# Side-chain requirements of a nanobody against an Alloprevotella DUF1934 protein

The nanobody covered a surface of the Alloprevotella DUF1934 domain-containing protein formed by β-strands and adjoining loops, where aliphatic and aromatic side chains lay alongside several acidic ones. All structures and binding effects described here were computed, and none was measured.

Target sequence: MPKQIAITTRLVTRIDNEEEIIEQAVDGLLDIGPENHMLRFTEQDQQTQVHLLVSEERTQLRRNGSFSSAMRFTQGGRFESTYQTPHGPLQMHVVTKQYHTNYDAEGGTLETAYELYLSGRFISQNKLLITWKVYK

Starting nanobody sequence: EVQLVESGGGLVQPGGSLRLSCTTSTSLRFLLLTGWYRQAPGKQRELVASIAATGRTKYADSMKGRFTISRDNARNTVFLEMNNLTTEDTAVYYCNAGKKKWPLSLTEYWGQGTQVTVSS

Folding the sequences together gives this model.
């Protein structure tokens, strides 16, 4: 049976000497598997479904909505994707600089630092923190 | 939230030119995609031009060569230069922007639109 969880996300994006912080807090579902945890939620600002498959070595992210995307974070890894937008497809890739998780059946954290590239050009440094906790 | 305000529309003769402006309430550096759409009466909204944060542009085939999109990060403004206008260019022109919110996600924002009318 999936558990109900409270989820917070915090994304810090740095471009040159400017920084932007984006936070959200939503409710979601947690499915506990033998080697991973699946988090499922709908984003606060849009009707986008997010699936996070979290494990000790990697997180796979899938988003379905007005913009669909997939991403993988793993320490030192590189992940290429085509970002589908209303303006057409946009090639991008991510280089994961840091990947850390700490979780159990009651909740956890995922912290990852990564660089974003569009069409081979560096865009931003990013830090993403996701925290979830099972409702009692 | 991002607010987009269009200006520069109006009435112009065939063959004339207009420059549309879209001023954004947030730094353009964090808007990965910006662009212009238009909608003529009875027609579907269509992409006119877009420009990515990298400076890469895309134009609808029918506008290529006549329209130029550009960004001015210092003024938080996206421009659409429209030349050699015809009556078929008559439409409401909307500014659109995609702001990065998540790993590989954009939130889409729209302006209120500015009317462009091309008539003799």
């Amino acid at each position: 049976m999936p558990k109900q969880i409270a989820i917070t996300t915090r994304l810090v994006t740095r471009i040159d000497n400017e920084e932007e912080i984006i936070e959200q807090a939503v409710d979601g579902l947690l499915d506990i598997g033998p080697e991973n945890h699946m988090l499922r939620f709908t984003e606060q600002d849009q009707q986008t479904q997010v699936h996070l498959l979290v494990s000790e070595e990697r997180t796979q992210l899938r988003r379905n909505g007005s913009f669909s995307s997939a991403m993988r974070f793993t320490q030192g890894g590189r992940f290429e994707s085509t970002y589908q937008t209303p303006h057409g497809p946009l090639q991008m890739h991510v280089v994961t600089k840091q990947y850390h998780t700490n979780y159990d059946a009651e909740g956890g954290t995922l912290e990852t630092a990564y660089e974003l590239y569009l069409s081979g050009r560096f865009i931003s440094q990013n830090k993403l923190l996701i925290t979830w906790k099972v409702y009692k | 939230e991002v607010q987009l305000v269009e200006s520069g529309g109006g009435l112009v003769q065939p063959g004339g030119s207009l420059r549309l402006s879209c001023t954004t309430s947030t730094s353009l550096r964090f808007l990965l995609l910006t662009g212009w759409y238009r909608q003529a009466p009875g027609k579907q909204r269509e992409l006119v031009a877009s420009i990515a944060a990298t400076g890469r542009t895309k134009y609808a085939d029918s506008m290529k060569g006549r329209f130029t999109i550009s960004r001015d990060n210092a003024r938080n403004t996206v421009f659409l230069e429209m030349n050699n206008l015809t009556t078929e260019d008559t439409a409401v022109y909307y500014c659109n922007a995609g702001k990065k919110k998540w790993p590989l996600s954009l939130t889409e924002y729209w302006g209120q639109g500015t009317q462009v009318t091309v008539s003799s």

Numbering runs sequentially along each chain, without an antibody scheme. Each mutant was made from, and compared with, the best nanobody so far, called the current lead.

## 1. A52L/W102L

A52L/W102L was predicted to stabilize the complex and became the current lead. In CDR2, L52 reached target H87 and L90, whereas alanine had made no lasting contact. In CDR3, L102 gave up tryptophan's hydrogen bond to target E43 and much of its packing, but kept T9 and F41 and added V50. The new nonpolar contacts may have outweighed these losses, although neither mutation was tested alone.

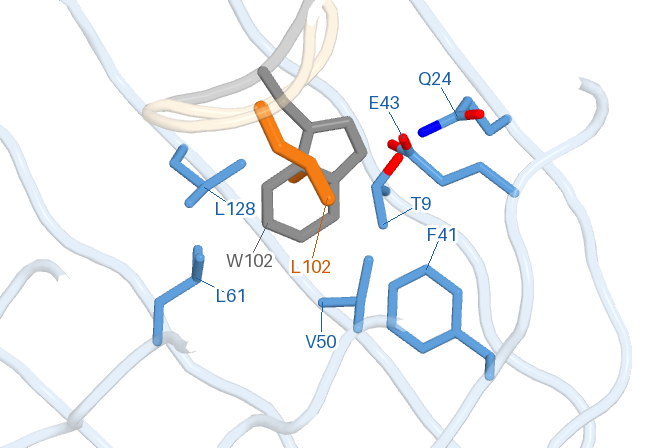
W102L is shown near target T9, F41, E43 and V50, with the old side chain gray, the new one orange and target residues blue. Only one of the repeated predictions is pictured each time, with dashes for its possible hydrogen bonds; the text follows the consensus of the predictions, so the two can differ.

## 2. F30L/L32D

Predicted affinity fell sharply with F30L/L32D. In CDR1, F30 had lain across target T13, I15 and E18 through E20, while L32 had grazed target L118. Neither replacement could be placed reliably, so the new contacts offered no explanation.

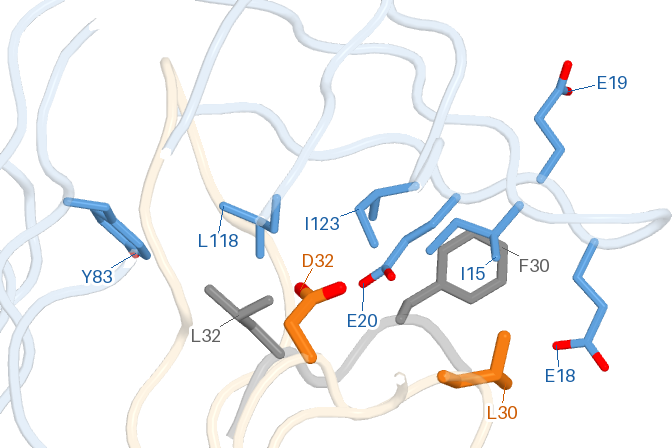
F30L and L32D are shown with target I15, E18, E20 and L118.

## 3. T26P/F30W/S105G

T26P/F30W/S105G was computed to be unfavorable. Binder P26 lost a slight contact with target E20, and W30 kept most of phenylalanine's partners but not target T13. In CDR3, glycine removed the hydroxyl through which S105 had bonded to target E43. Any of these losses could have contributed, and new packing on target F67 and H87 did not compensate.

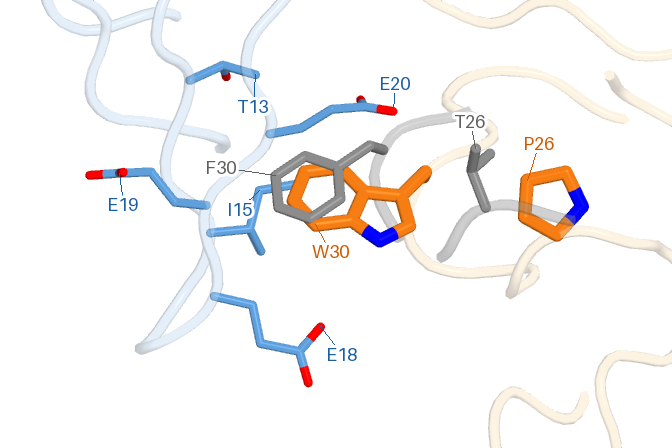
F30W and T26P are shown beside target T13, I15 and E20.

## 4. F30H/L102F/P103I

F30H/L102F/P103I was predicted to destabilize the complex severely. Binder H30 formed a hydrogen bond to target E20 but withdrew from T13, I15 and E19. Binder F102 and I103 both found hydrophobic partners, although I103 lacked proline's contact with target Y114. Reduced CDR1 packing and loss of proline's backbone constraint were both plausible causes.

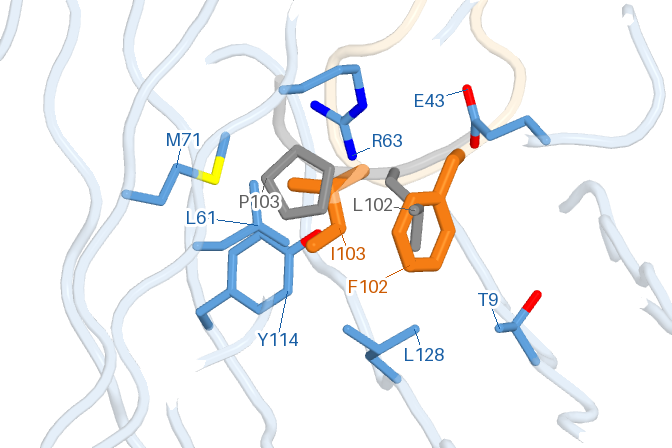
L102F and P103I are shown among target T9, M71, Y114 and L128.

## 5. T26D/R29W

With T26D/R29W, predicted affinity dropped steeply. Binder W29 still rested on target I15 but could not replace arginine's salt bridges to D16 and E18. Binder D26 brought a negative charge close to target E20, which threonine had only brushed. Both mutations probably worsened the electrostatic match with this acidic stretch.

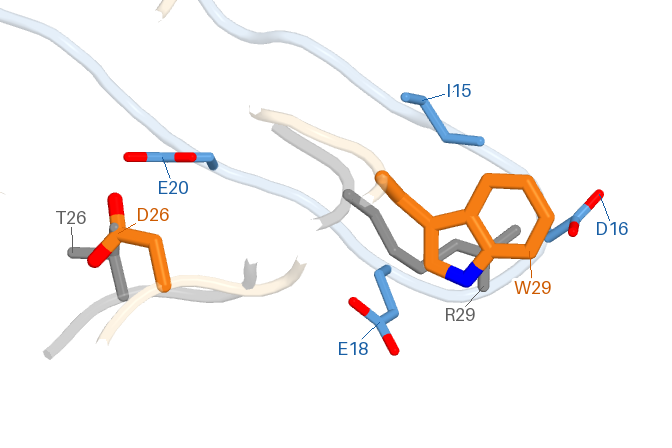
R29W and T26D are shown facing target I15, D16, E18 and E20.

## 6. L32D

L32D alone was computed to be strongly unfavorable. Leucine had only skimmed target L118, and aspartate found no stable partner, so the contacts did not explain so large an effect. One possibility was the cost of desolvating a carboxylate in nonpolar surroundings. This mutation could also have accounted for the result of mutant 2, leaving the effect of F30L unknown.

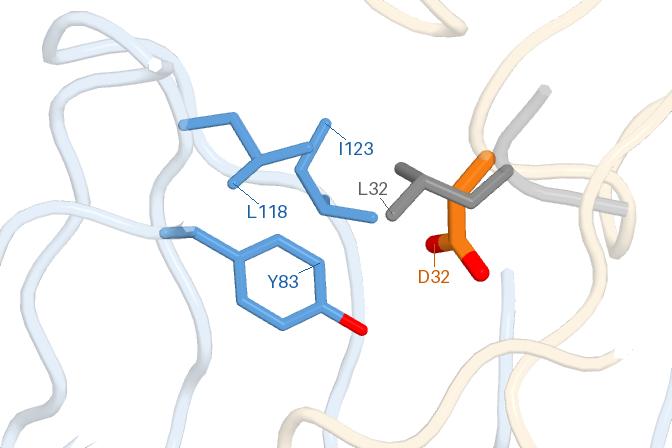
L32D is shown near target Y83, L118 and I123.

## 7. R29G/L104Y

R29G/L104Y lowered predicted affinity. Binder G29 lost the salt bridges to target D16 and E18. Binder Y104 kept a backbone hydrogen bond to target Y83 and packing on S69, but lost leucine's bond to R63 and its packing on A70, M71 and Y83. Either site could have been responsible.

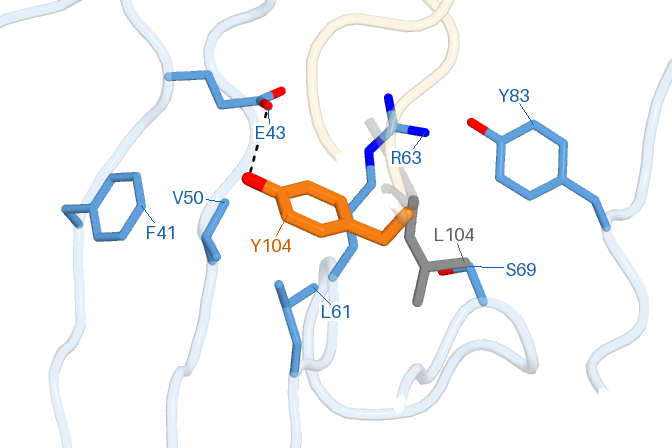
L104Y is shown with target R63, S69 and Y83.

## 8. R29S/S105N

R29S/S105N was predicted to destabilize the complex. Binder N105 preserved serine's hydrogen bond to target E43 and added one to R63, whereas binder S29 retained only the packing on target I15. The missing salt bridges were the likelier cause, consistent with the earlier mutants that replaced R29.

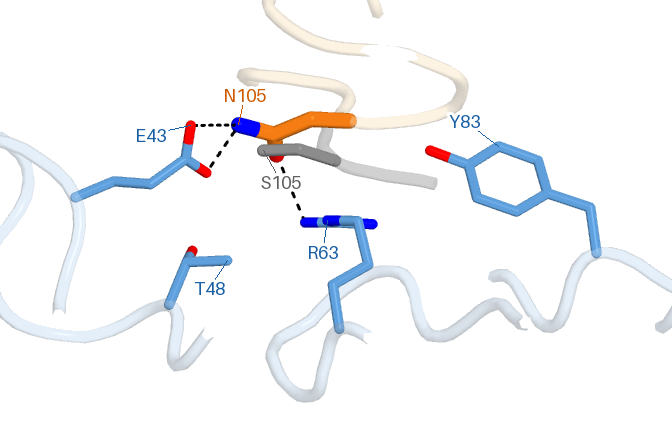
S105N is shown beside target E43 and R63.

## 9. S50T/L104F

S50T/L104F left predicted affinity essentially unchanged and was not adopted. Binder T50 packed against target H87 where serine had formed a hydrogen bond. Binder F104 kept the backbone bonds to target R63 and Y83, and exchanged contact with A70 for M92 and V94. The ring apparently fitted, though opposing effects of the two mutations could have cancelled.

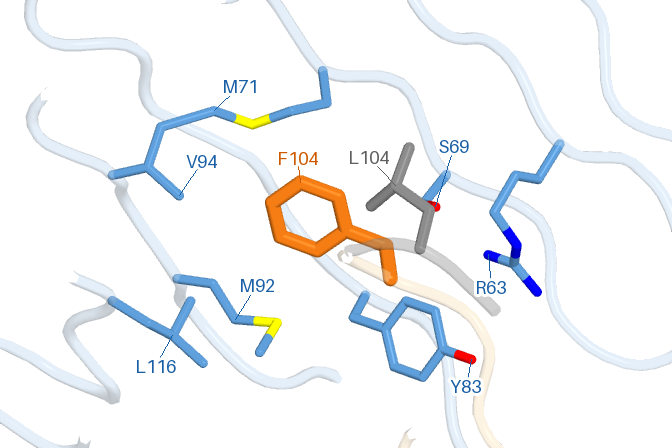
L104F is shown among target M71, Y83, M92 and V94.

## 10. K100L

Predicted affinity rose with K100L, which became the current lead. Like lysine, this CDR3 leucine made only glancing contact with target L11, I22 and L116, and it also approached M92. Elsewhere, binder L106 gained packing on target T85. Since the neighbors of position 100 were nonpolar, the benefit probably came more from removing a poorly accommodated charge than from close packing.

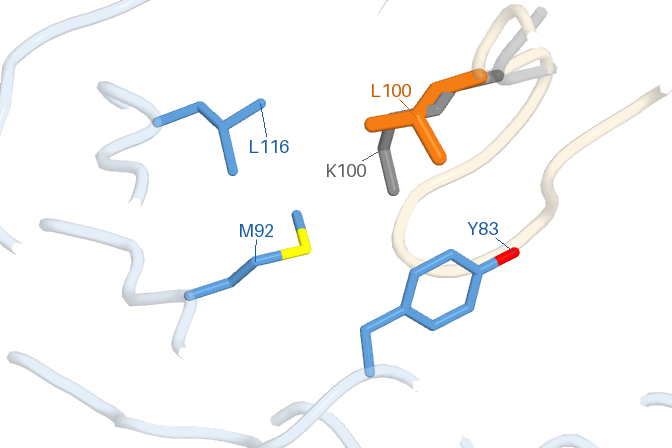
K100L is shown near target Y83, M92 and L116.

## 11. A53V/K101G

A53V/K101G was computed to be roughly neutral, and the current lead was retained. Unlike alanine, binder V53 just reached target L118 and I123. Binder G101 replaced lysine's packing on target I22 with marginal contacts to L11 and I22. These modest gains and losses may have balanced.

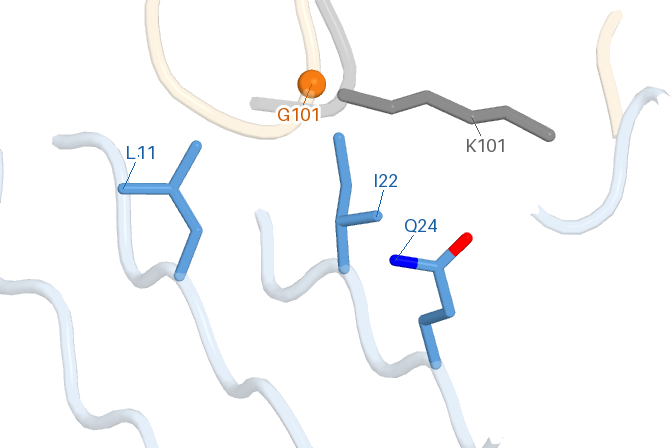
K101G is shown with target L11, I22 and Q24.

## 12. R56S/L104G

R56S/L104G was computed to be favorable and was carried forward. Binder position 56 shifted from a faint contact with target S119 to one with H87. Binder G104 kept the backbone hydrogen bond to target Y83 but lost the bond to R63 and all of leucine's packing. Binder L32 and L102 gained packing on target M92 and V50, respectively, yet the contacts did not readily explain the improvement. Glycine may have let CDR3 relax, or removing the arginine may have helped.

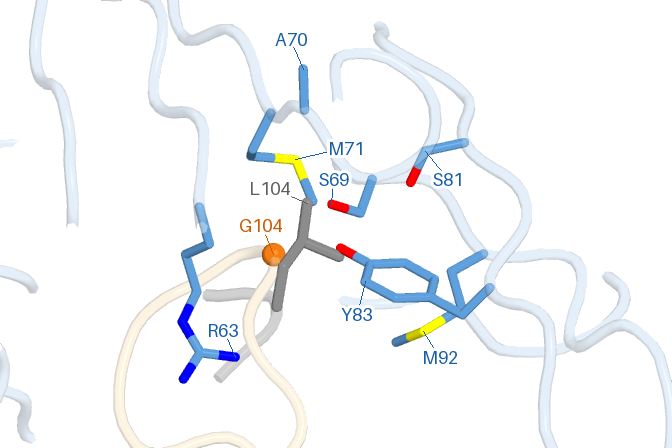
L104G is shown beside target R63, S69, M71 and Y83.

## 13. K101G

K101G alone made no appreciable difference to predicted affinity and was not kept. In this lead, binder K101 had packed on target I22 and formed a salt bridge with D45, whereas glycine only brushed L11 and I22. The bridge may have been worth little, or been offset by new hydrogen bonds from binder T26 and P103 to target E20 and R63.

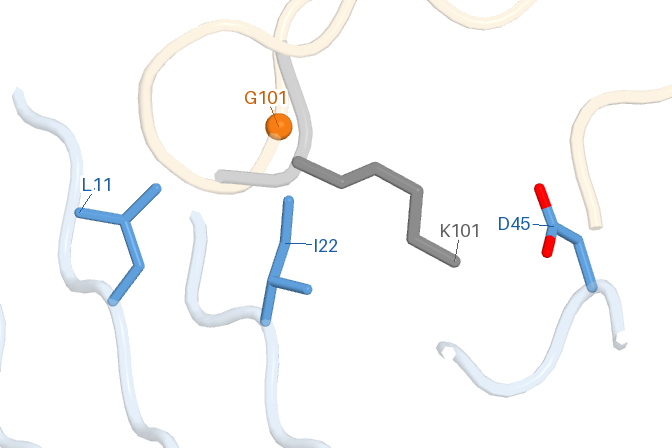
K101G is shown near target L11, I22 and D45.

## 14. S27A/F30M/L102I

Predicted affinity fell with S27A/F30M/L102I. Binder A27 lacked serine's hydrogen bond to target E18, and M30 no longer reached target T13. The β-branched binder I102 kept target L128 but lost T9, F41 and V50. Each mutation thinned the interface, so none could be singled out.

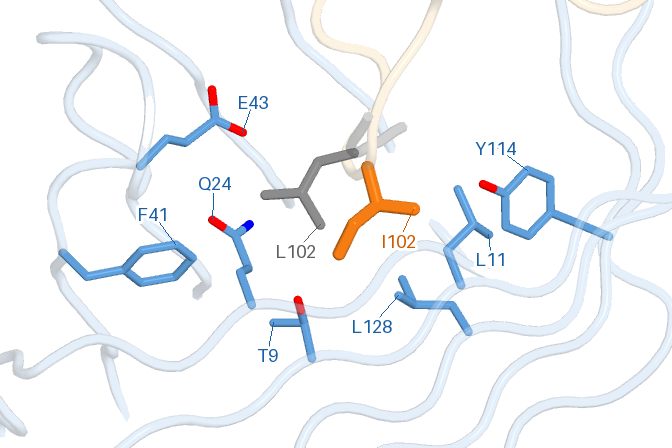
L102I is shown among target T9, F41 and L128.

## 15. A53V/G98L/K101G

A53V/G98L/K101G was predicted to stabilize the complex and became the current lead. In CDR3, L98 packed on target T85, where glycine had made no lasting contact. Binder V53 and G101 again touched the target only lightly, while L32 shifted toward target L90 and L102 toward target L11 and I22. The neutral mutants 11 and 13 pointed to the added packing of L98 as the likeliest cause, although G98L was never tested alone.

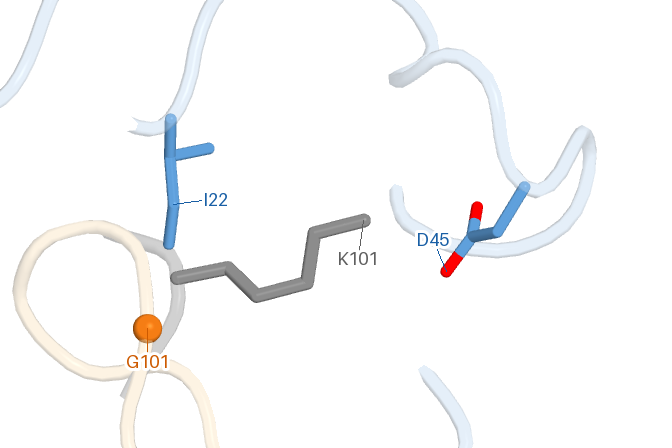
K101G is shown beside target I22 and D45.

## 16. K58E/G101R/L106A

K58E/G101R/L106A was computed to be highly unfavorable and was discarded. Binder E58 still lay against target H87 despite the charge reversal. Binder R101 formed a salt bridge with target D45, but neighboring L102 lost target L11 and I22. Binder A106 exchanged leucine's packing on target F67 for packing on Y83 and a backbone hydrogen bond to Q46. Lost hydrophobic contact or the added negative charge may have outweighed the new polar bonds.

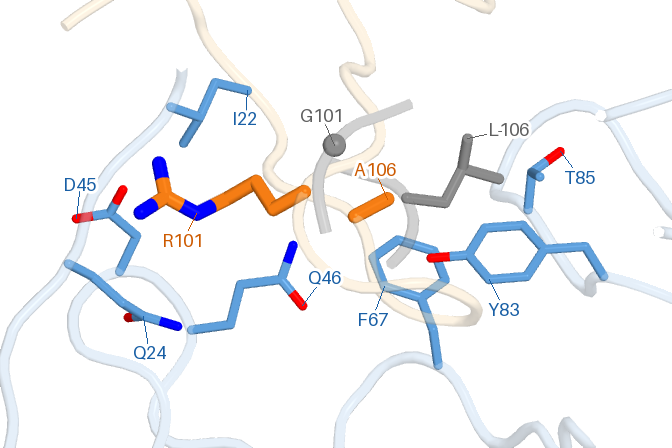
L106A and G101R are shown with target D45, Q46, F67 and Y83.

## The final design and what the target favored

The best design was mutant 15, which carried A52L/A53V/R56S/G98L/K100L/K101G/W102L/L104G. It was computed to be far more favorable than the starting nanobody, and its interface was modelled with confidence.

Final nanobody sequence: EVQLVESGGGLVQPGGSLRLSCTTSTSLRFLLLTGWYRQAPGKQRELVASILVTGSTKYADSMKGRFTISRDNARNTVFLEMNNLTTEDTAVYYCNALKLGLPGSLTEYWGQGTQVTVSS

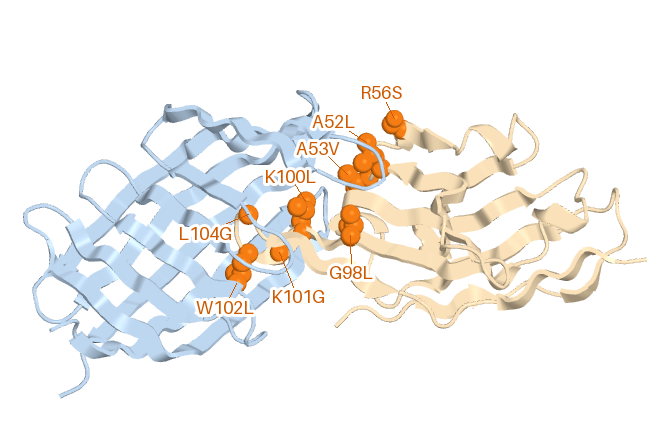
The final complex is shown with the target pale blue, the binder pale orange and side chains that differ from the start as orange spheres.

Along the target's acidic stretch, the predictions favored a binder hydroxyl at S27 for target E18, and positive charges at R29 and K99 for target D16, E18 and E20. Binder F30 lay across the same stretch and reached target T13. Every mutant replacing R29 or F30 was predicted to bind less well, though each carried other mutations.

Around the target loop containing T85 and H87, and nearby L90, the preferred design placed leucines at binder positions 32, 33, 52 and 98. Hydrogen bonds linked binder S50 to target H87 and the T54 backbone to target R121. In CDR3, the predictions favored moderately sized nonpolar residues: L100 and L102 near target L11 and I22, P103 against target M71, F73, Y114 and L128, and L106 on target F67. Binder S105 rested on target R63, and glycine sufficed at binder positions 101 and 104.

The predictions argued most directly against aspartate at binder position 32 and lysine at 100, and more tentatively against an acid at 26. They favored matching charge and polarity to the local target surface over simply adding bulk or polar bonds.